Target: AA1-like domain-containing protein from Pleosporales (the sequence may be one domain of it): MQFSTILASTVLAFATGITAAPTPGQVTLRIFNDQSGINSEATIAADGKPNYITTIFANTAIGNAGFVGTSAQLVQFSDTTKCTLVNQNGWNWTIELDGRSKNFADLDGDVTKPIPTWIGGFTFQCSQA

Starting nanobody, with residues numbered in order along the chain: QVQLQESGGGVVGPGGSLRLACAFSGRTFSRVWIAWFRQTPGEERDFVAAINWSTGTTSYGDFVEGRFTITRDNAKNTVNLQMNFLKPEDTADYYCAAFVEDDDGDPSVYWGQGTQVTVSS

The two are predicted to dock like this:
């Protein structure tokens, strides 16, 4: 009984580790270029720190094509996820995304037609509860 | 800290050429992108071209259509924009910008003062 209980407890602890799921606090962003059909993803920690798009997409299809996008979407997140894309290419303005109601945004502010935008000057940051 | 100064703007006829230069000072060594933007009064800045300082990777705005070439000169701390086959629509103030990370990984952007390009009809 004593060793069986200890082994069962050890197995239960290891069972919680076998799912190999992404650690809590990760968020995945997909950038689309709807004119070229190119898209790709990048994953960051939801630790509130800003990340340059040129860093996190460097070896992706979007990065290899020159960091031009039309829209962005959260594709792995939690209900408490809150993210900001900060546009530093002109007048500083932000696009907010969250895990509940707004997980998709147009990058140029014109939802009627996608306009390719150079996003190399953008940063992306997320937090979650 | 980074300081940027544009030069090379001026007046040219349609089909002409100009070469802009962006001289920068201050030391940044990773994740440095230098870009050109242009602006007409009352409009947001339009992306023209960008180059990665370390790798030489480039990106161009759609309206460039192969007419402009961005290059770097690491020895002179300059980035150049060769503009060929200029059109009246290219008339604007041209700004260079540096997108940098400091040693702590914090992003910053620095802007130059701008140089005017006028393509007279």
């Amino acid at each position: 009984m004593q060793f069986s209980t200890i082994l069962a407890s050890t197995v239960l602890a290891f069972a919680t580790g076998i799912t190999a799921a992404p650690t809590p606090g990760q968020v995945t962003l997909r950038i689309f270029n709807d004119q070229s059909g190119i898209n790709s993803e990048a994953t960051i920690a939801a630790d509130g720190k800003p990340n340059y798009i040129t860093t996190i997409f460097a070896n992706t299809a979007i990065g290899n094509a020159g960091f031009v996008g039309t829209s962005a979407q959260l594709v792995q997140f939690s209900d408490t996820t809150k993210c900001t894309l900060v546009n530093q290419n002109g007048w500083n303005w932000t696009i907010e995304l969250d895990g509940r109601s707004k997980n998709f945004a147009d990058l140029d502010g014109d939802v009627t037609k996608p306009i390719p935008t150079w996003i190399g000057g953008f940063t992306f940051q997320c937090s979650q509860a | 800290q980074v300081q940027l100064q544009e030069s090379g703007g001026g007046v040219v006829g349609p089909g002409g050429s100009l070469r802009l230069a962006c001289a920068f000072s201050g030391r940044t060594f990773s994740r440095v992108w230098i870009a050109w933007f242009r602006q007409t009064p009352g409009e947001e800045r339009d992306f023209v071209a960008a180059i990665n300082w370390s790798t030489g990777t480039t990106s161009y705005g759609d309206f460039v259509e192969g007419r402009f070439t961005i290059t770097r000169d690491n020895a002179k701390n300059t980035v150049n924009l060769q503009m060929n086959f200029l059109k009246p629509e290219d008339t604007a103030d041209y700004y260079c910008a540096a997108f940098v990370e400091d040693d702590d990984g914090d992003p910053s952007v620095y802007w130059g003062q701008g140089t005017q390009v006028t393509v007279s009809s």

Every structure and every ranking here is computed; nothing has been measured at the bench, so all effects on binding are predictions.

## Step 1: Phe99Leu

The first substitution is in CDR3 of the binder. In the starting design, which is the first baseline, Phe99 packs against the target's Gln88, Trp118 and Gly121. Leucine keeps the side chain greasy but removes the aromatic ring.

The variant ranks far worse, and the starting design remains the baseline. The model no longer settles on a confident placement, so there are no new contacts to read. A likely reason is the lost ring: a flat aromatic face suits Trp118 better than a branched aliphatic chain.

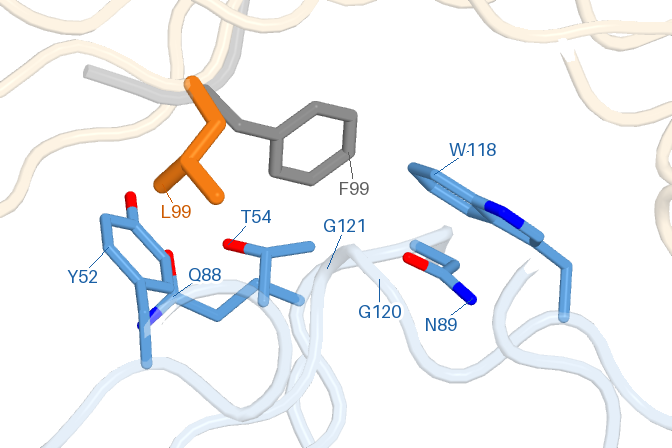
Phe99Leu, with the old side chain in gray, the new one in orange and target residues including Gln88, Trp118 and Gly121 in blue; the variant is laid onto the earlier design's pose. The close-ups each come from a single predicted structure, whose polar contacts are dashed; the text goes by what most predictions agree on, which may be fewer bonds.

## Step 2: Pro107Leu

Pro107 sits towards the end of CDR3. In the baseline it packs against Pro50, Tyr52 and Thr123 of the target. Leucine is also nonpolar, but it is more flexible and lacks proline's ring.

This substitution is strongly disfavored by the calculation, and the baseline does not change. Again the predicted complex loses its defined pose. Since both residues are hydrophobic, greasiness alone does not explain the drop; proline's rigidity probably matters here.

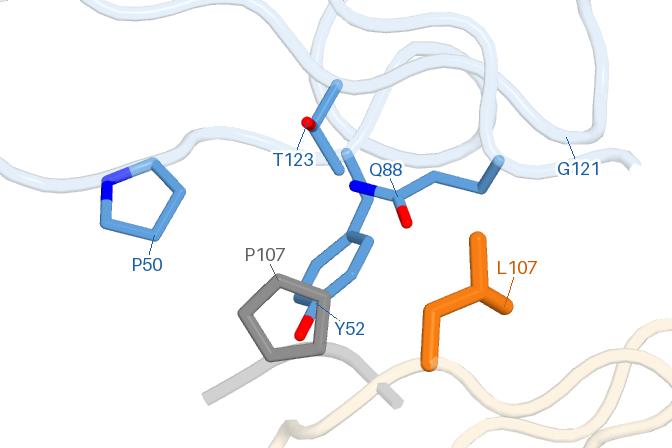
Pro107Leu, near the target's Pro50, Tyr52 and Thr123.

## Step 3: Phe99Met

Position 99 is substituted again, still on the starting design, where Phe99 touches Gln88, Trp118 and Gly121. Methionine is long, flexible and hydrophobic, but not aromatic.

The result is far worse in the ranking, so the starting design stays the baseline. No trustworthy pose emerges. Methionine, like leucine, offers hydrophobic bulk without a ring, which suggests that bulk alone is not enough at this position.

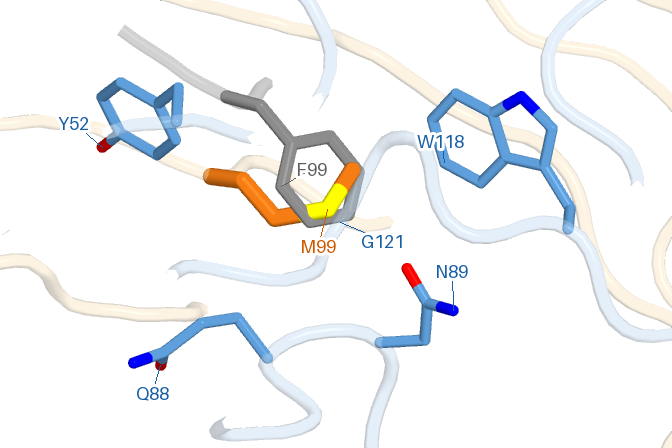
Phe99Met, with target residues including Gln88, Trp118 and Gly121.

## Step 4: Ser54Asp, Val100Pro and Ser108Ala

Three substitutions arrive together. Ser54, in CDR2, has no steady contact with the target. In CDR3, Val100 and Ser108 each make a backbone hydrogen bond to the target's Tyr52.

The combination ranks better and becomes the new baseline. The pose shifts: Pro100 now makes its backbone hydrogen bond to Thr54, while Ala108 packs against Tyr52. Asp54 still has no steady contact. Elsewhere, the binder's Trp33 gains Gly66 but loses Thr54, and Arg31 loses both its hydrogen bond to and its packing on Thr55. A small nonpolar alanine plausibly suits the ring of Tyr52, but the three changes were not separated, so none can be given the credit.

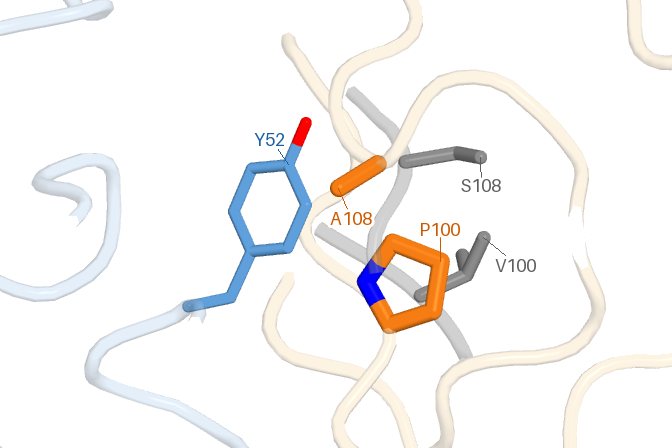
Val100Pro and Ser108Ala near the target's Tyr52, with the old binder laid onto the new pose.

## Step 5: Arg31Gln, Phe99Thr and Glu101Tyr

In the new baseline, Arg31 in CDR1 makes only marginal contact with the target's Asn59. Phe99 packs against Asn89, Trp118, Gly120 and Gly121, and Glu101 makes a backbone hydrogen bond to Thr55.

The calculation strongly disfavors this trio, and the design from step 4 remains the baseline. The pose moves. Gln31 has no steady contact, Thr99 only grazes Gly120 and Gly121, and Tyr101 packs against Tyr52 and Thr55. The binder's Arg45 gains packing on Trp91 and Pro107 on Gln88, but Pro100 loses its hydrogen bond to Thr54. Threonine is probably too small and polar to replace phenylalanine's packing, though the other two changes may also contribute.

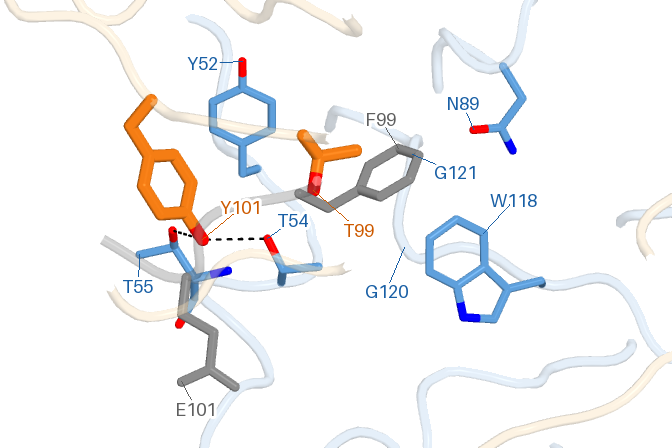
Phe99Thr and Glu101Tyr, with target residues including Tyr52, Thr55, Asn89 and Trp118.

## Step 6: Phe99Trp, Glu101Arg and Asp102Thr

All three substitutions are in CDR3. Phe99 and Glu101 hold the baseline contacts described in step 5, while Asp102 lies at the edge of contact with Thr55. Tryptophan keeps an aromatic side chain at 99 but makes it larger; arginine reverses the charge at 101.

The variant ranks far worse and is not carried forward. Its pose is too uncertain to interpret. The larger ring, the reversed charge or the loss of Asp102's charge could each be responsible, so this step does not show that tryptophan alone fails at 99.

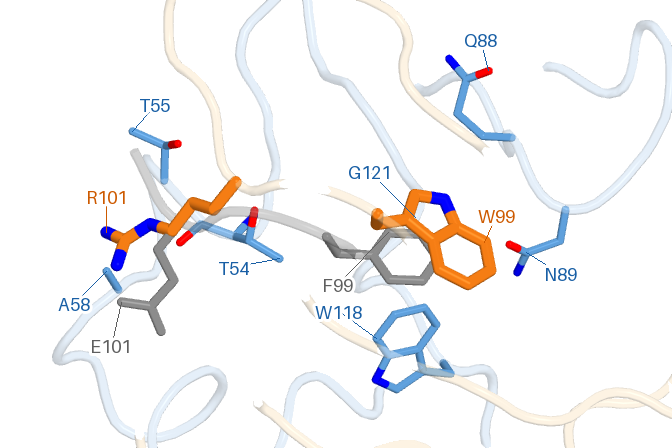
Phe99Trp and Glu101Arg, with target residues including Thr54, Thr55, Asn89 and Trp118.

## Step 7: Asp102Gly

Here Asp102 changes alone. In the baseline its contact with the target's Thr55 is slight. Glycine removes the charged side chain and gives the loop more freedom.

The substitution ranks worse, though not drastically so, and the baseline stands. Gly102 actually makes a backbone hydrogen bond to Thr55, so the contacts do not explain the loss. Extra flexibility in CDR3 is one possible cost.

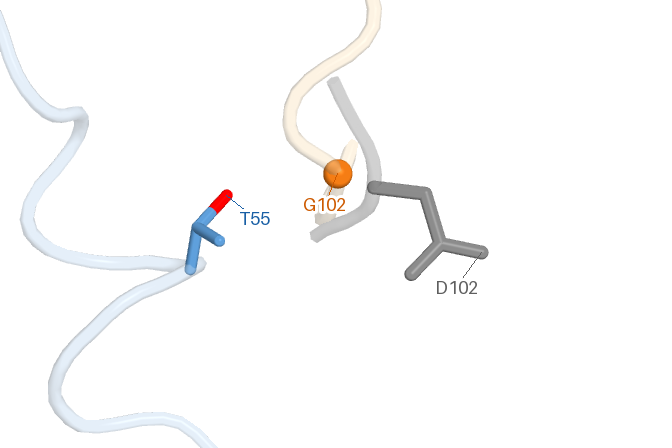
Asp102Gly near the target's Thr55.

## Step 8: Glu101Pro

Glu101 makes a backbone hydrogen bond to Thr55 in the baseline. Proline removes the negative charge and stiffens the chain.

Proline at 101 is disfavored by the calculation, and the design from step 4 is kept. Pro101 has only weak contact with Tyr52 and Thr55. Ala108 gains a backbone hydrogen bond to Tyr52, but the neighboring Pro100 loses its own to Thr54. The likely reason is that one new hydrogen bond does not make up for the two lost.

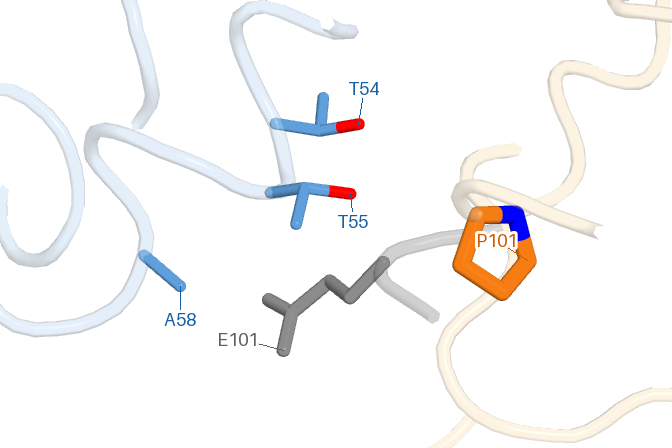
Glu101Pro, with the target's Thr54, Thr55 and Ala58.

## Step 9: Val109Ala

Val109 is near the end of CDR3. It packs against Gln88 in the starting design, but has no steady target contact in the current baseline. Alanine is a smaller nonpolar residue.

This one ranks better and becomes the baseline. Ala109 makes no steady contact with the target either, so the interface does not explain the gain. An effect within the nanobody itself is possible, but the contacts cannot confirm it.

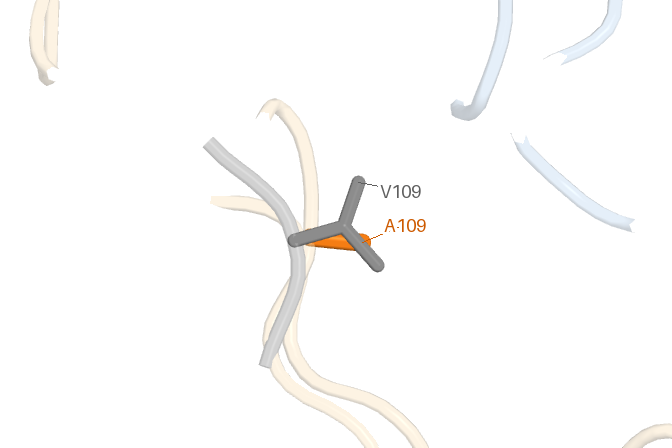
Val109Ala, with no target residue close enough to be drawn.

## Step 10: Ile34Pro

Ile34 belongs to CDR1 and has no steady contact with the target in the baseline. Proline is more rigid and less bulky.

The calculation favors the substitution, and the baseline now includes it. Pro34 does not reach the target, so direct contacts again give no reason. Proline can disturb a fold, which makes this a preference to treat with care: whether the nanobody still folds well deserves its own check.

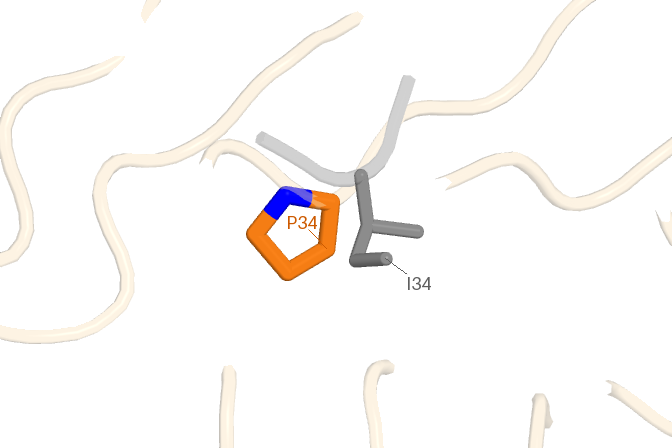
Ile34Pro, with no target residue close enough to be drawn.

## Step 11: Phe99Leu

This substitution is the same as in step 1, now made on the updated baseline. Here Phe99 packs against the target's Asn89, Trp118 and Gly121.

Leucine ranks far worse here too, so phenylalanine stays. The model cannot place the variant with confidence. The repeat in a changed CDR3 supports the earlier inference that an aromatic ring suits this site better than an aliphatic side chain.

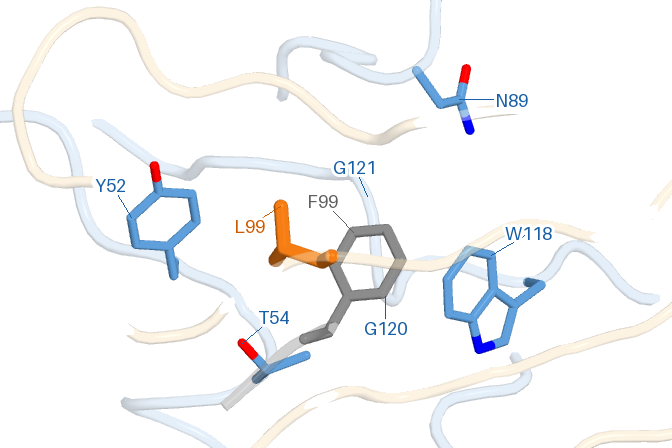
Phe99Leu in the updated design, with target residues including Asn89, Trp118 and Gly121.

## Step 12: Pro100Gly

Pro100 makes a backbone hydrogen bond to the target's Thr54. Glycine also has a backbone that can hydrogen bond, but it is much more flexible.

The variant is strongly disfavored, and the design from step 10 remains the baseline. The hydrogen bond cannot be followed, because no reliable pose results. Proline's stiffness probably helps to hold this part of CDR3 in a suitable shape.

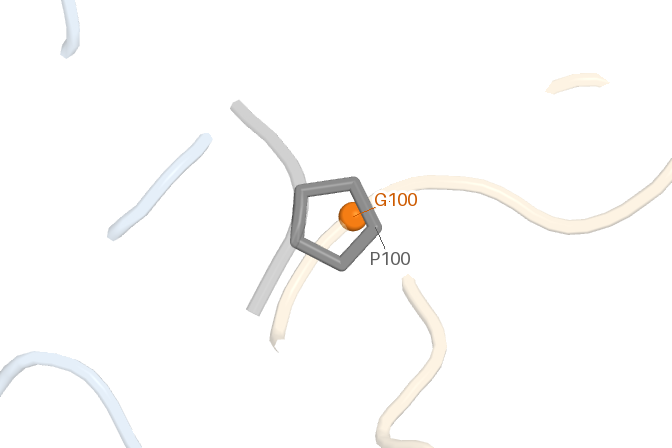
Pro100Gly laid onto the earlier design's pose, with no target residue close enough to be drawn.

## Step 13: Thr57Ser, Pro100Val and Ala108Ser

In the baseline, Thr57 in CDR2 packs against the target's Ala65, Pro100 hydrogen bonds through its backbone to Thr54, and Ala108 packs against Tyr52. The substitutions at 100 and 108 restore the starting residues, while serine at 57 removes a methyl group.

Together they rank far worse, and the baseline is unchanged. The predicted placement becomes unreliable. Losing the rigid proline may contribute, in line with step 12, but the shares of the three changes remain unknown.

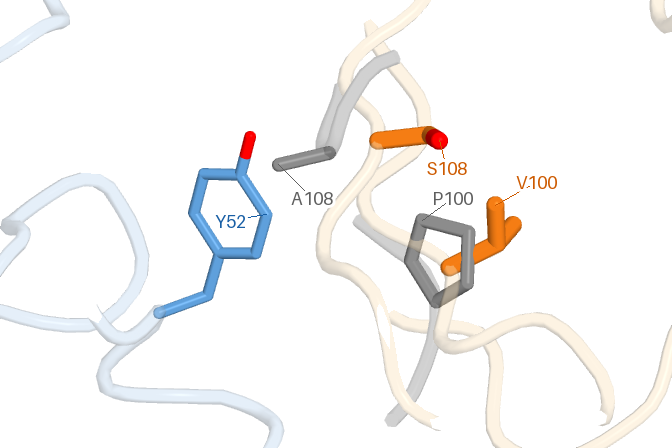
Pro100Val and Ala108Ser near the target's Tyr52, with the variant laid onto the earlier design's pose.

## Step 14: Ser59Tyr

Ser59, in CDR2, uses its side chain to hydrogen bond to the backbone of the target's Gly66. Tyrosine keeps a hydroxyl group but adds a large aromatic ring.

Despite its many contacts, the variant ranks far worse, and serine is retained. Tyr59 hydrogen bonds to the backbone of Ala65 and packs against Gly66, Val68 and Trp118. The pose shifts, however. Trp33 gains Trp118, Phe99 gains Tyr52 and Glu101 gains Phe67, while Phe37 loses Trp118, Phe99 loses Asn89 and Glu101 loses its hydrogen bond to Thr55. Tyrosine is probably too large here, adding local contacts at the expense of others.

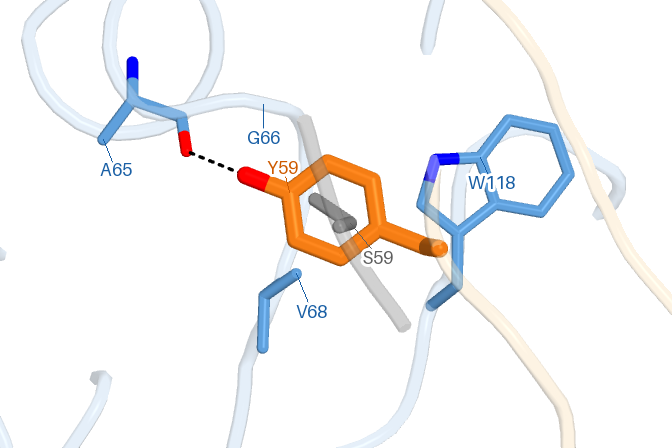
Ser59Tyr, with the target's Ala65, Gly66, Val68 and Trp118.

## Step 15: Thr57Leu, Ser59Asp and Asp102Thr

Thr57 packs against Ala65 in the baseline, Ser59 hydrogen bonds to the backbone of Gly66, and Asp102 has marginal contact with Thr55.

The combination ranks far worse, leaving the design from step 10 as the baseline. Leu57 only skims Asn64, Ala65 and Gly66; Asp59 packs against Trp118 instead of bonding to Gly66; Thr102 still barely reaches Thr55. Trp33 gains Trp118, and Phe99 gains Tyr52 and Thr54 but loses Asn89. Glu101 loses its hydrogen bond to Thr55. The loss of these polar contacts is a plausible reason, but no single substitution can be blamed.

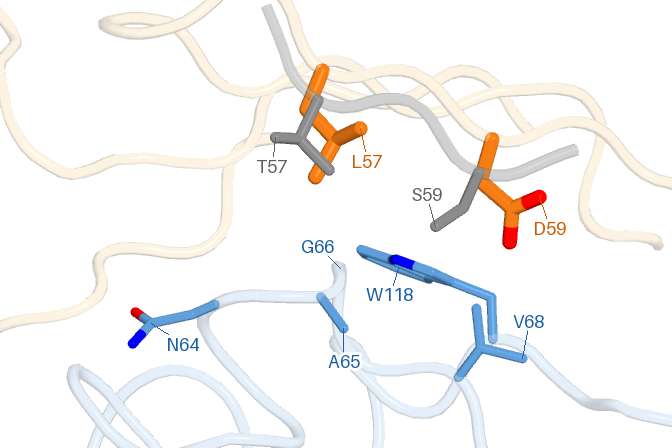
Thr57Leu and Ser59Asp, with target residues including Asn64, Ala65, Gly66 and Trp118.

## The overall best

The best-ranked design is the one from step 10. It carries Ile34Pro, Ser54Asp, Val100Pro, Ser108Ala and Val109Ala, and ranks far better than the starting design.

Final nanobody: QVQLQESGGGVVGPGGSLRLACAFSGRTFSRVWPAWFRQTPGEERDFVAAINWDTGTTSYGDFVEGRFTITRDNAKNTVNLQMNFLKPEDTADYYCAAFPEDDDGDPAAYWGQGTQVTVSS

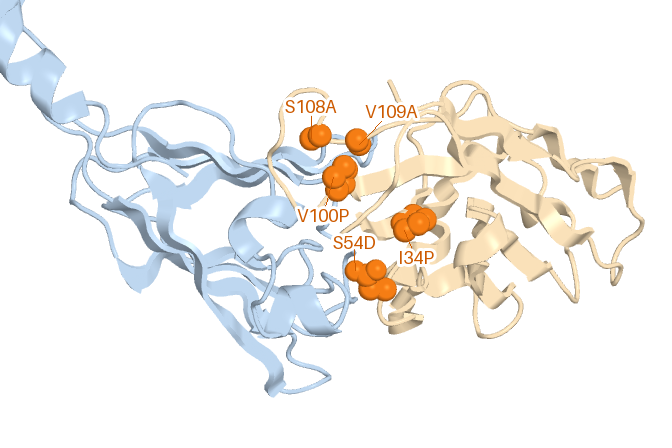
The whole final complex, with the target in pale blue, the binder in pale orange and the side chains that differ from the start as orange spheres.

## What this target wants from a binder

The predictions favor an aromatic anchor centered on the target's Trp118. Phe99 is its best-tested part: leucine and methionine fail there as single changes, while threonine and tryptophan were tried only in combinations. Phe37, Phe47 and Ala50 also pack on Trp118, and Trp33 covers Gly66 and Phe67. These four were never substituted, so their importance is inferred from contacts alone.

Around Thr54 and Thr55, the modelled interface relies on the backbone of CDR3. Proline is favored at 100 over glycine, and the combined steps agree with keeping it. Glu101 is preferred to proline, and Asp102 to glycine. Near Tyr52, a small nonpolar residue such as Ala108 looks suitable, though it was never tested alone. Pro107 is preferred to leucine, at least in the starting design.

At Gly66, a small side chain that can hydrogen bond, such as Ser59, is favored over bulky tyrosine. Thr57 fits beside Ala65, but its alternatives were tried only in combinations.

The predictions advise against trading the ring at 99 for an aliphatic chain, loosening CDR3 with glycine, or crowding Gly66. They also caution against judging a design by its number of contacts: Ser59Tyr adds several and ranks far worse, while Val109Ala and Ile34Pro add none and rank better.